# Reading a Predicted Interface: A Minibinder Against a Copper(I)-Binding Protein

The target is the copper(I)-binding protein from *Mesocricetibacter intestinalis*; the sequence shown may be one domain of it.

Target sequence: MYLYSLFGESGRAYRRHSPVMFLFKGALKKTWRFLTALFLTAFYALPLQAAMEVSGVSVFAVEAHQPTAIFMRLHNLGEEGVNLVMAESDLSTRLELHGSRQGHMHALNAIEIPAQASVELKRGGLHIMLFDVEKTLHKGESMPLTLYFDNGEVIKTAAQVIGD

Starting binder, a minibinder of 87 residues: MTKESKEKLIESIERALFRVIKRYKRAAKEEGKGEDGEESLAAYLYDLLENGSEFPYELSPGESEAERLKRKIGYLFSKLRLLIEAQ

Co-folded model of the target and the binder:
Amino acid sequence: MYLYSLFGESGRAYRRHSPVMFLFKGALKKTWRFLTALFLTAFYALPLQAAMEVSGVSVFAVEAHQPTAIFMRLHNLGEEGVNLVMAESDLSTRLELHGSRQGHMHALNAIEIPAQASVELKRGGLHIMLFDVEKTLHKGESMPLTLYFDNGEVIKTAAQVIGD
Amino acid sequence: MTKESKEKLIESIERALFRVIKRYKRAAKEEGKGEDGEESLAAYLYDLLENGSEFPYELSPGESEAERLKRKIGYLFSKLRLLIEAQ
């Protein structure tokens, strides 16, 4: 009774042919499912690729210890909104995120980049304010810049020094 | 913001802060301040914690590199504090 429940009558007829083959087929099936699970796990574990793309990074040429502005394009490749929350450079003591509202500049705690969208930091709008630079920035040079996003991304880039 | 993303951001800003502290210690030593430089930094940060001091925007004429770096440390420390407290 119990053996009929598990293996059935026909199973005894085929045992002689390949009990090892059946176990081997089961092992292959189990191994293949393990590889499939490992592949799916690796697929999910793979990539939090960079969601943020930064391009066109520029800064106005400026004499040492004077303020200037940084502009850029921010593109969010991800499925969730991301905020730029801080900028830092070894060449300045203070960088602030700024907006312009009715011609009046004001500090911002964050610049939001919606999912799958681009935000442009440009003259007359959103920008990053540098309150000083350690040395004069000459047109054609580059200034190191690090951007911090609230999704945990940190992007190291350089701003191209451009004319006023 | 997820808890993991917040922890990553905090860690990233902390690394930047410690790097600037290392630069400050070097600058203070080169300026002849040595241990007085570290005590000065500690006093400054303690004052920021206790009083929520205003962070000056403008450079002082003749400000040394150690003084500039101390102001930068204060700025990064304040940003880090705001991030932690926003939770």
């Amino acid at each position: 009774m119990y053996l009929y429940s598990l293996f059935g009558e026909s199973g005894r007829a085929y045992r002689r042919h390949s009990p090892v083959m059946f176990l081997f087929k089961g092992a292959l099936k189990k191994t293949w499912r393990f590889l499939t699970a490992l592949f799916l796990t690796a697929f999910y574990a793979l990539p939090l690729q960079a969601a943020m793309e930064v391009s066109g990074v520029s800064v106005f040429a400026v004499e040492a210890h004077q303020p200037t502005a940084i502009f850029m394009r921010l593109h969010n490749l991800g499925e969730e909104g991301v905020n730029l929350v801080m900028a830092e450079s070894d060449l300045s003591t203070r960088l602030e995120l700024h907006g312009s509202r009715q011609g009046h500049m004001h500090a911002l705690n964050a610049i939001e980049i919606p999912a799958q969208a681009s935000v442009e930091l440009k003259r007359g709008g959103l920008h990053i304010m540098l309150f000083d630079v350690e040395k004069t920035l000459h047109k054609g040079e580059s200034m190191p810049l690090t951007l911090y996003f609230d999704n945990g991304e940190v992007i190291k880039t350089a701003a191209q020094v451009i004319g006023d | 913001m997820t808890k993991e993303s917040k922890e990553k951001l905090i860690e990233s800003i902390e690394r930047a802060l410690f790097r600037v502290i290392k630069r400050y210690k070097r600058a203070a030593k080169e300026e002849g301040k040595g241990e007085d430089g570290e005590e000065s930094l500690a006093a400054y940060l303690y004052d920021l914690l206790e009083n929520g001091s205003e962070f000056p925007y403008e450079l002082s004429p003749g400000e040394s590199e150690a003084e500039r770096l101390k102001r930068k440390i204060g700025y990064l420390f304040s940003k880090l504090r705001l991030l932690i407290e926003a939770q």

Every structure and every binding effect described here is a computed estimate, not a measurement, and would need experiments to confirm it.

## 1. A16->L

A16 sits in the binder's first helix, where its small methyl side chain only grazes the target's Y148. What does a larger, greasy side chain do here?

The mutant ranks far better and becomes the best design so far. L16 now lies against the target's E88, and the pose shifts a little. Elsewhere, the binder's K79 gains a hydrogen bond to the backbone of V85, while R23 loses its salt bridge with E134 and Y57 its hydrogen bond to E96. With only one replacement made, the gain belongs to it; the likely reason is that leucine fills space alanine left open.

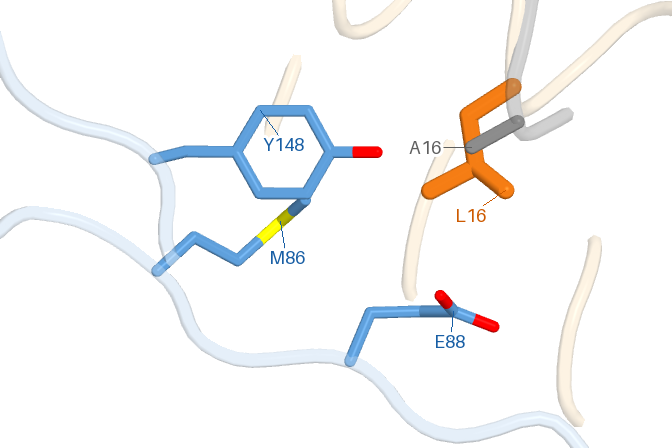
A16->L in close-up, with the old side chain gray, the new one orange and the target's M86, E88 and Y148 blue. In every panel, a dashed line is a polar contact in that particular model; the discussion ignores those that don't recur across predictions.

## 2. F55->T + Y57->L + R68->P + K79->Q

F55 and Y57 are loop residues resting on the target's R94; F55 also bonds to it through its own backbone, and Y57 reaches F131. In the third helix, R68 touches T93 and pairs with E134, while K79 lies on M86 and bonds to the backbone of V85. Can the interface absorb all four changes?

This mutant is predicted to diminish binding severely, so the best design so far stays. T55 and Q79 hold nothing on the target, L57 keeps only R94, and P68 just brushes T93. R71 also loses its hydrogen bond to T93 and its salt bridge with D132. Losing positive charge beside acidic residues probably contributes, but the four effects cannot be separated.

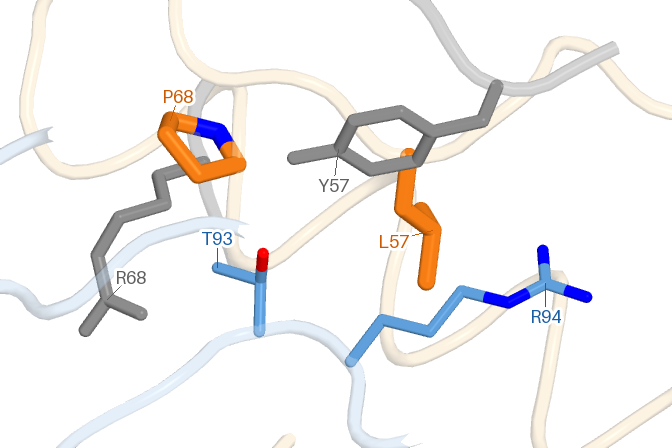
Y57->L and R68->P near the target's T93 and R94, with the old binder laid onto the new pose.

## 3. L16->I + Y75->D

L16, from the first trial, lies against the target's E88. Y75, in the third helix, rests on R94 and its side chain bonds to the backbone of L95. Isoleucine is the same size as leucine but branches closer to the backbone; aspartate is small and negative. How does the pair fare?

It ranks far worse, and the best design so far is kept. The model cannot place this mutant reliably, so there are no new contacts to read. Aspartate gives up tyrosine's broad aromatic surface, a plausible loss, but the share due to L16->I stays unknown.

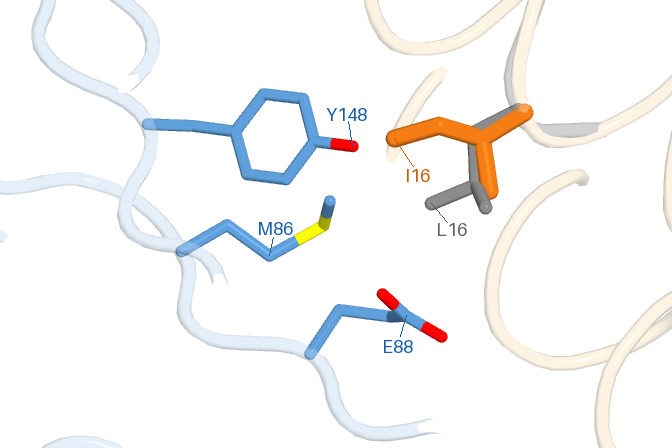
L16->I near the target's M86, E88 and Y148, with the variant laid onto the earlier design's pose.

## 4. S5->D + K72->Q

S5, near the start of the first helix, touches the target's N151. K72, in the third helix, lies against E88 and T93, forms a salt bridge with E88 and bonds to the backbone of S89. What if the first gains a negative charge and the second loses its positive one?

The pair is predicted to be very harmful, and the best design so far stands. The binder settles in a different pose: D5 has no lasting contact, and Q72 bonds instead to the backbone of V85 and N109. Glutamine is polar but uncharged, so it cannot replace the salt bridge with E88, which may be part of the cause.

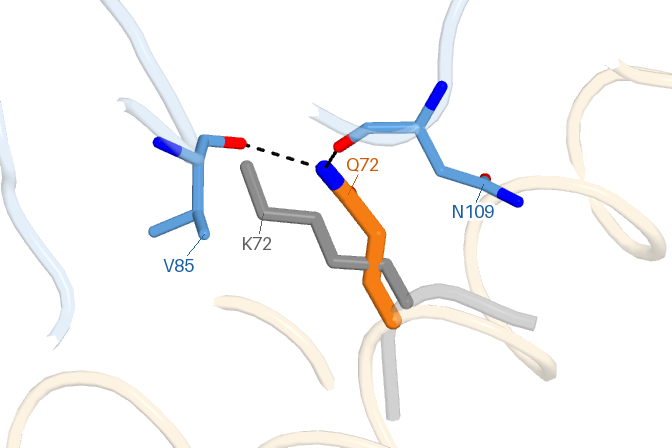
K72->Q near the target's V85 and N109, with the old binder laid onto the new pose.

## 5. S5->G + L59->H

Here S5, still touching N151, loses its side chain altogether. L59, a loop residue lying against the target's H65 and D132, becomes a polar, aromatic histidine. Is either surface worth keeping as it was?

The double mutant ranks better and becomes the best design so far. G5 merely skims D150, N151 and G152, while H59 stays on H65. The binder's I21 and F77 pick up contacts with F7 and L3, and F55 loses its backbone hydrogen bond to R94. Histidine may suit this polar patch better than leucine, but the contacts do not show which replacement matters.

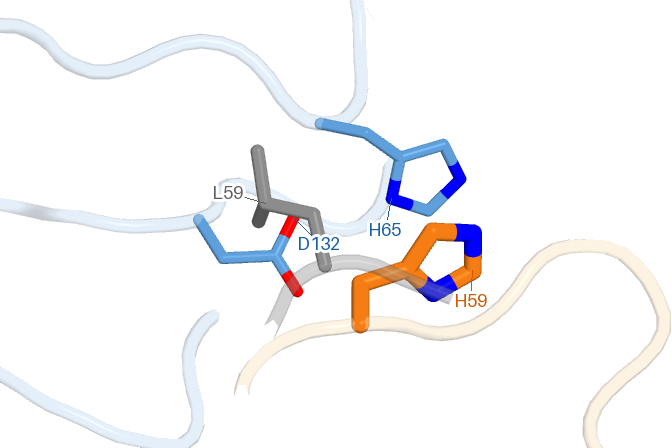
L59->H near the target's H65 and D132, with the old binder laid onto the new pose.

## 6. K8->Q + L17->R + E58->A + R68->H

K8, in the first helix, lies against the target's G152. L17, in the same helix, and E58, in the loop, have no lasting contact. R68 touches T93 and pairs with E134. Which matters more, the two contact residues or the two bystanders?

Together they are predicted to diminish binding badly, and the best design so far remains. No dependable pose emerges, so the new contacts are unknown. Histidine carries less positive charge than arginine, which could weaken the pairing with E134; L17->R might equally disturb the binder itself.

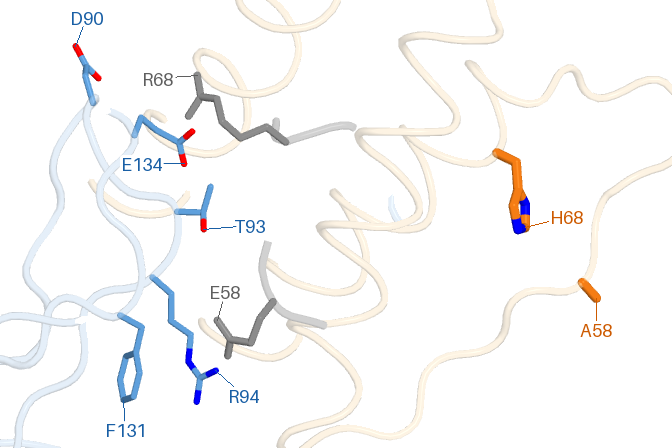
R68->H and E58->A near the target's D90, T93, R94, F131 and E134, with the variant laid onto the earlier design's pose.

## 7. L16->F + R23->H + L49->P + I84->E

L16 lies on the target's E88, and R23, further along the same helix, forms a salt bridge with D90. L49, in the second helix, grazes M1 and L3; I84, in the third, touches nothing. Does a bulkier aromatic at 16 help in this company?

The mutant ranks far worse, leaving the best design so far unchanged. Again the model offers no trustworthy placement. Proline tends to break helices, so L49->P is a reasonable suspect, but this trial cannot judge phenylalanine at 16 on its own.

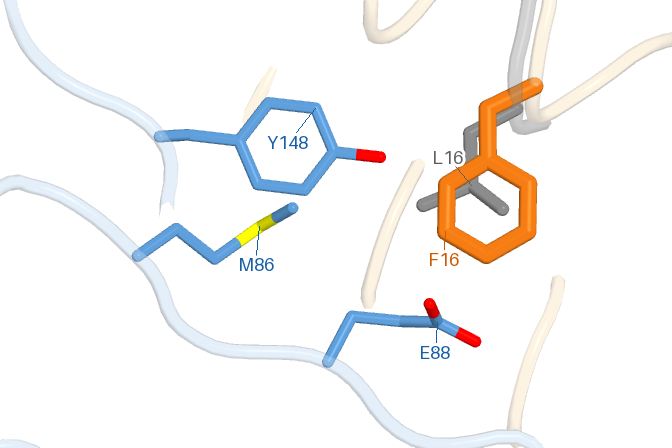
L16->F near the target's M86, E88 and Y148, with the variant laid onto the earlier design's pose.

## 8. I13->Y + L16->H + L49->I + K72->H

I13, in the first helix, lies against the target's M86 and Y148, and L16 against E88. L49 grazes M1 and L3. K72 touches E88 and T93, pairs with E88 and bonds to the backbone of S89 and S92. Can two histidines and a tyrosine take over?

They are predicted to be very harmful in combination, and the best design so far holds its place. The pose cannot be trusted, so no replacement contacts can be named. Exchanging lysine for the weakly charged histidine probably costs attraction to E88, though three other changes share the result.

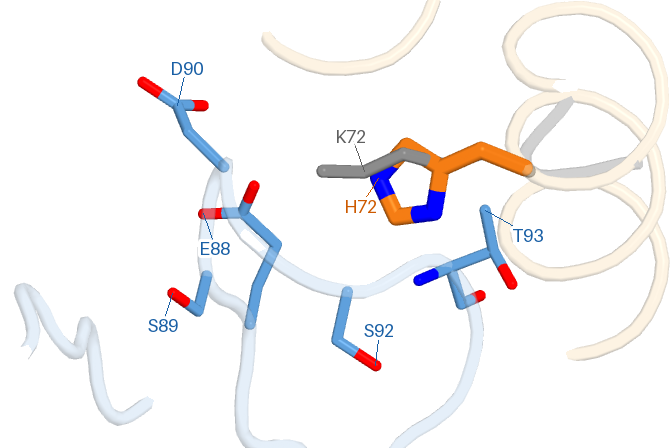
K72->H near the target's E88, S89, D90, S92 and T93, with the variant laid onto the earlier design's pose.

## 9. L17->M + I21->M + E58->L + K72->R

L17 and E58 make no lasting contact, while I21, in the first helix, touches the target's F7. K72 has the same partners as before: E88, T93 and the backbone of S89 and S92. Arginine keeps the positive charge. Is charge enough?

This mutant ranks far worse, and the best design so far is retained. The pose shifts. R72 pairs with both E88 and D90 and still touches T93, but its bonds to the backbone of S89 and S92 are gone. M21 loses F7, L58 only grazes D132, and H59 gains a backbone hydrogen bond to D132. The result hints that charge alone does not replace K72, without proving it.

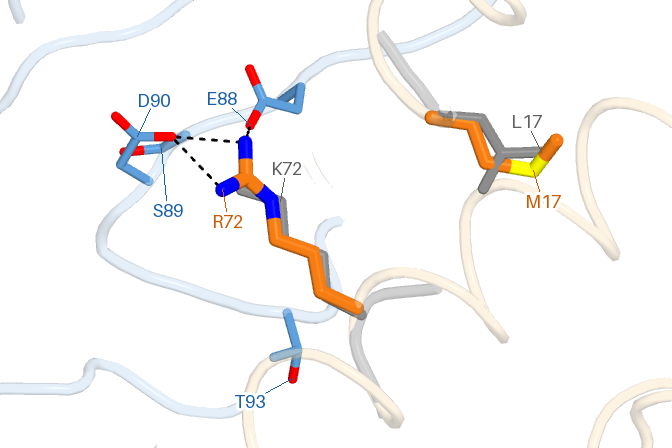
K72->R and L17->M near the target's E88, S89, D90 and T93, with the old binder laid onto the new pose.

## 10. S12->H + I13->L + E14->P + R15->P

All four are neighbors in the first helix. S12 touches the target's Y148, I13 lies on M86 and Y148, E14 grazes L6 and R15 faces no target residue. What follows from two adjacent prolines?

Binding is predicted to diminish sharply, and the best design so far carries on. The model finds no reliable pose. Prolines in mid-helix usually disrupt it, and this helix carries much of the interface, so that is the likeliest reason; S12->H and I13->L remain untested by themselves.

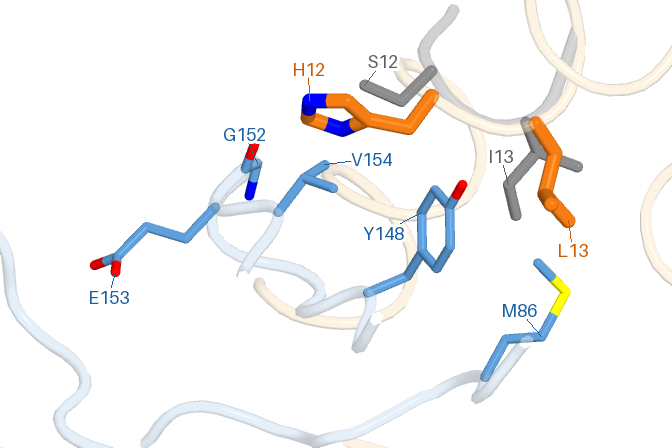
S12->H and I13->L near the target's M86, Y148, G152, E153 and V154, with the variant laid onto the earlier design's pose.

## 11. F18->M

F18, in the first helix, has no lasting contact with the target. Does swapping its aromatic ring for a flexible, greasy chain change anything?

Hardly: the mutant ranks about the same, so the best design so far is not replaced. M18 also touches nothing. The pose shifts, and I21 and F77 lose F7 and L3, apparently at little cost. Both side chains are hydrophobic, which fits the tolerance.

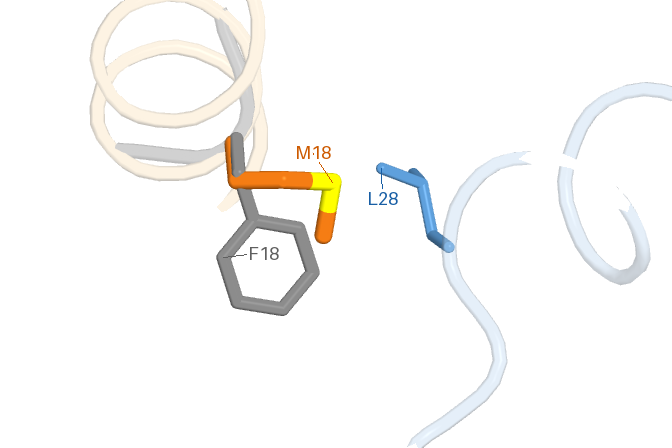
F18->M near the target's L28, with the old binder laid onto the new pose.

## 12. I13->F + E14->L + R23->H + R71->Y

I13 lies on the target's M86 and Y148, E14 grazes L6, and R23 pairs with D90. R71, in the third helix, touches and hydrogen-bonds to T93 and forms a salt bridge with D132. Can aromatic side chains stand in for the arginines?

The mutant ranks worse, though not drastically, and the best design so far stays. F13 keeps both of its neighbors. Y71 still touches T93 and bonds to R94, but the salt bridge with D132 is gone, as is the one between position 23 and D90. H59, I21 and F77 also lose contacts. Two missing charge pairs are a likely reason.

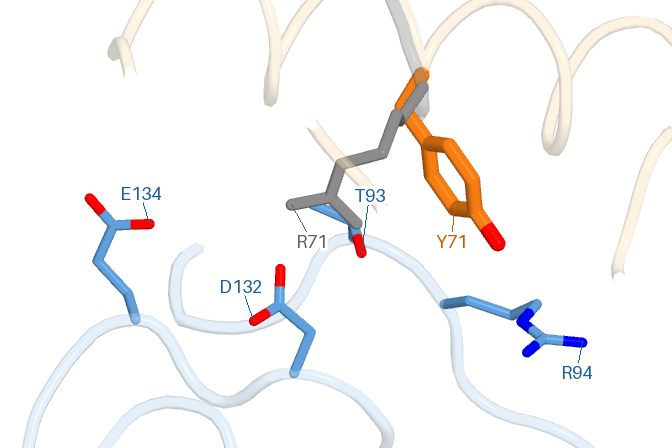
R71->Y near the target's T93, R94, D132 and E134.

## 13. K25->R

K25, late in the first helix, has no lasting contact with the target. Does trading one positive side chain for another matter?

It is predicted to be harmless: the rank is about the same, and the best design so far is kept. R25 touches nothing either. I21 and F77 again lose F7 and L3 without visible penalty. The charge is unchanged, which fits.

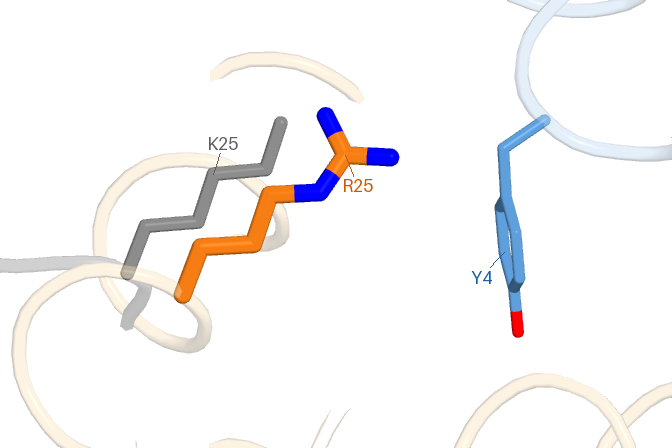
K25->R near the target's Y4.

## 14. A42->E + R68->K + L76->I + L83->V

A42, in the second helix, touches nothing. In the third, R68 lies on the target's T93 and pairs with E134, L76 rests on M86, and L83 grazes V85. Three of these changes are conservative. Is the sum neutral?

The mutant is predicted to boost binding and becomes the best design so far. K68 keeps every contact R68 had, as expected when positive charge is preserved. E42 now touches L3, while I76 and V83 hold nothing. I13 loses Y148, and I21 and F77 lose F7 and L3. These contacts do not explain the gain, and no single replacement can claim it.

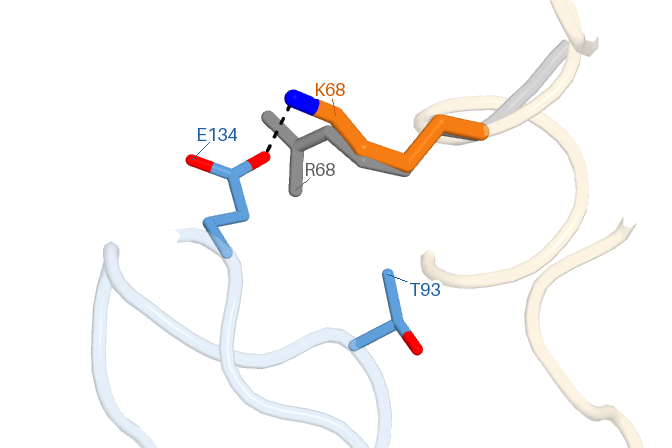
R68->K near the target's T93 and E134, with the old binder laid onto the new pose.

## 15. R15->Q + F18->Y + F77->L + L80->Q

R15 and L80 have no lasting contact. F18 grazes the target's L28, and F77, in the third helix, now lies against F24. How much do these hydrophobic side chains contribute?

The mutant ranks far worse, and the best design so far remains. Q15, Y18 and L77 touch nothing, Q80 grazes D150, and K68 loses T93. Losing the aromatic contact with F24 may hurt, as may putting polar groups where greasy ones were, but the trial does not separate them.

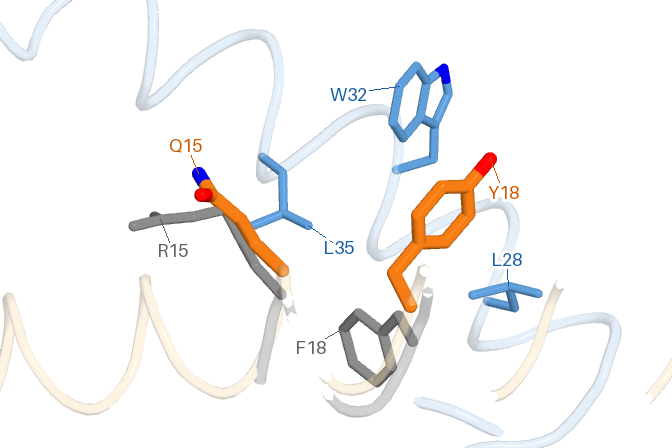
F18->Y and R15->Q near the target's L28, W32 and L35, with the old binder laid onto the new pose.

## 16. F18->M + I84->K

F18 grazes the target's L28; I84, near the end of the third helix, touches nothing. Does methionine behave as before when a lysine joins it?

The pair is predicted to be harmless, ranking about the same, and the best design so far is unchanged. The pose shifts, but neither new side chain holds the target. With so little contact at either position, little was at stake.

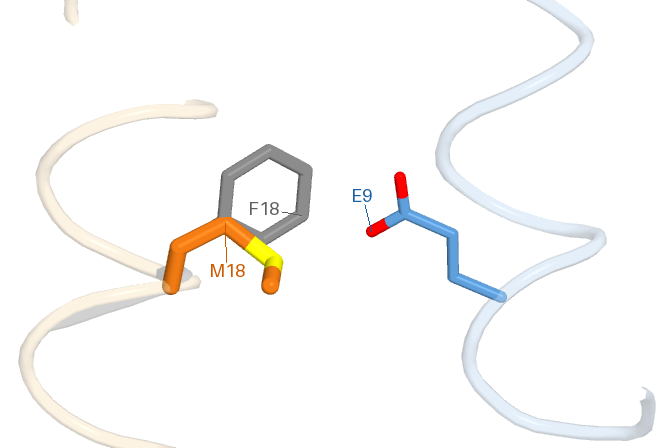
F18->M near the target's E9, with the old binder laid onto the new pose.

## 17. I13->P + Y46->K + F55->L + E65->N

I13 lies on the target's M86, Y46, in the second helix, on L3, and F55 grazes R94. E65, in the third helix, sits near E134, which has the same negative charge. Could removing that repulsion offset the rest?

It does not: the mutant is predicted to be very harmful, and the best design so far stands. The pose is different, with P13 against the target's L46 and N65 against R94, while K46 and L55 hold nothing. Proline within the first helix is a likely culprit, though not an isolated one.

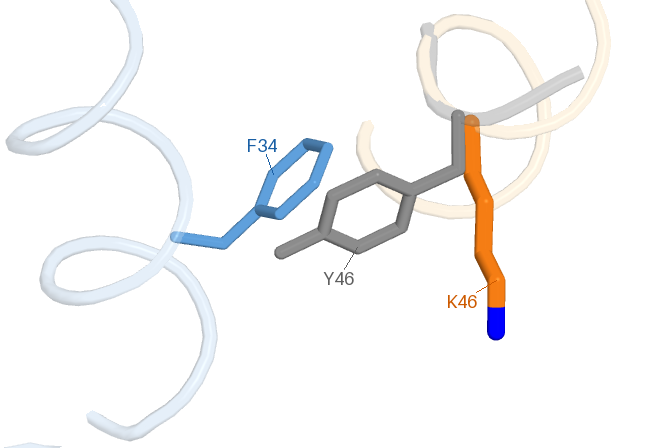
Y46->K near the target's F34, with the old binder laid onto the new pose.

## 18. K25->R

The same replacement as in trial 13 now meets a changed background. K25 still has no lasting contact. Does the answer carry over?

It does: the mutant ranks about the same, and the best design so far is kept. The pose shifts, yet R25 finds no partner. Like charge for like charge, away from the interface, again changes little.

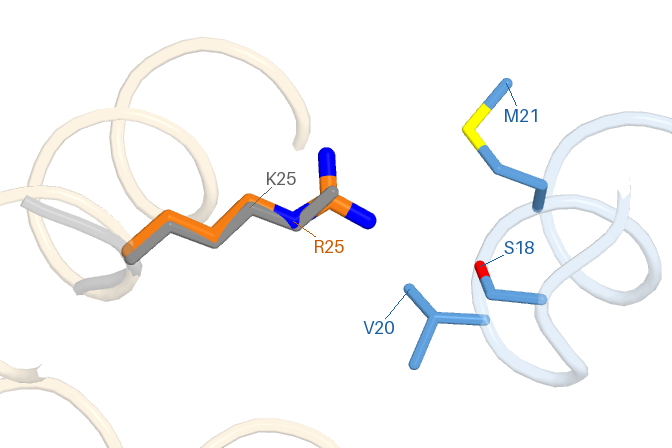
K25->R near the target's S18, V20 and M21, with the old binder laid onto the new pose.

The overall best is therefore the mutant from trial 14, which ranks far better than the starting design. It carries S5->G, A16->L, A42->E, L59->H, R68->K, L76->I and L83->V.

Final binder: MTKEGKEKLIESIERLLFRVIKRYKRAAKEEGKGEDGEESLEAYLYDLLENGSEFPYEHSPGESEAEKLKRKIGYIFSKLRLVIEAQ

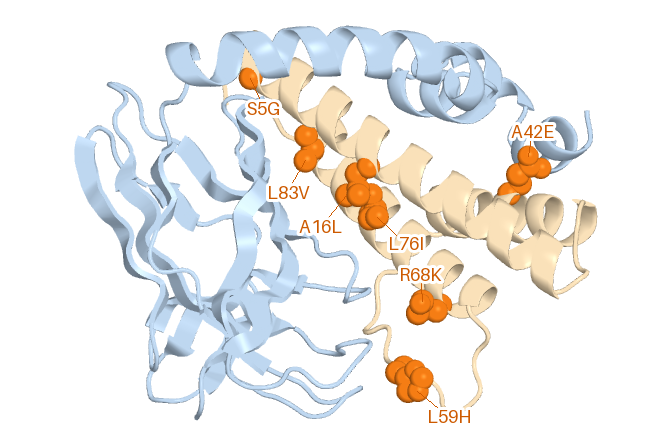
The whole final complex, with the target pale blue, the binder pale orange and the side chains that differ from the start shown as orange spheres.

## What this target wants from a binder

The predictions favor a greasy face on the first helix. Leucine at 16, beside the target's E88 and Y148, is the clearest lesson, because A16->L was tried alone. Isoleucine, phenylalanine and histidine there all appeared in failing mutants, but always in company. I13, against M86, is best left alone on present evidence: every mutant that changed it ranked lower, again with other changes present.

Around this face the target is acidic, and the predictions favor positive side chains to meet it: R23 for D90, K or R at 68 for E134, R71 for D132 and K72 for E88. K72 looks the most particular, since glutamine, histidine and even arginine came with large losses, none of them isolated. Y75, on R94 and the backbone of L95, is also worth keeping, though its only test was paired.

Histidine at 59, near H65 and D132, and glycine at 5 arrived together in a better design, so both are reasonable but unproven singly. Positions 18 and 25 have room for variation: F18->M and K25->R cost almost nothing.

What to avoid, as far as the predictions show, is proline inside the helices and the loss of positive charge facing the acidic residues. Changing several contact residues at once is also risky, and it hides which one mattered.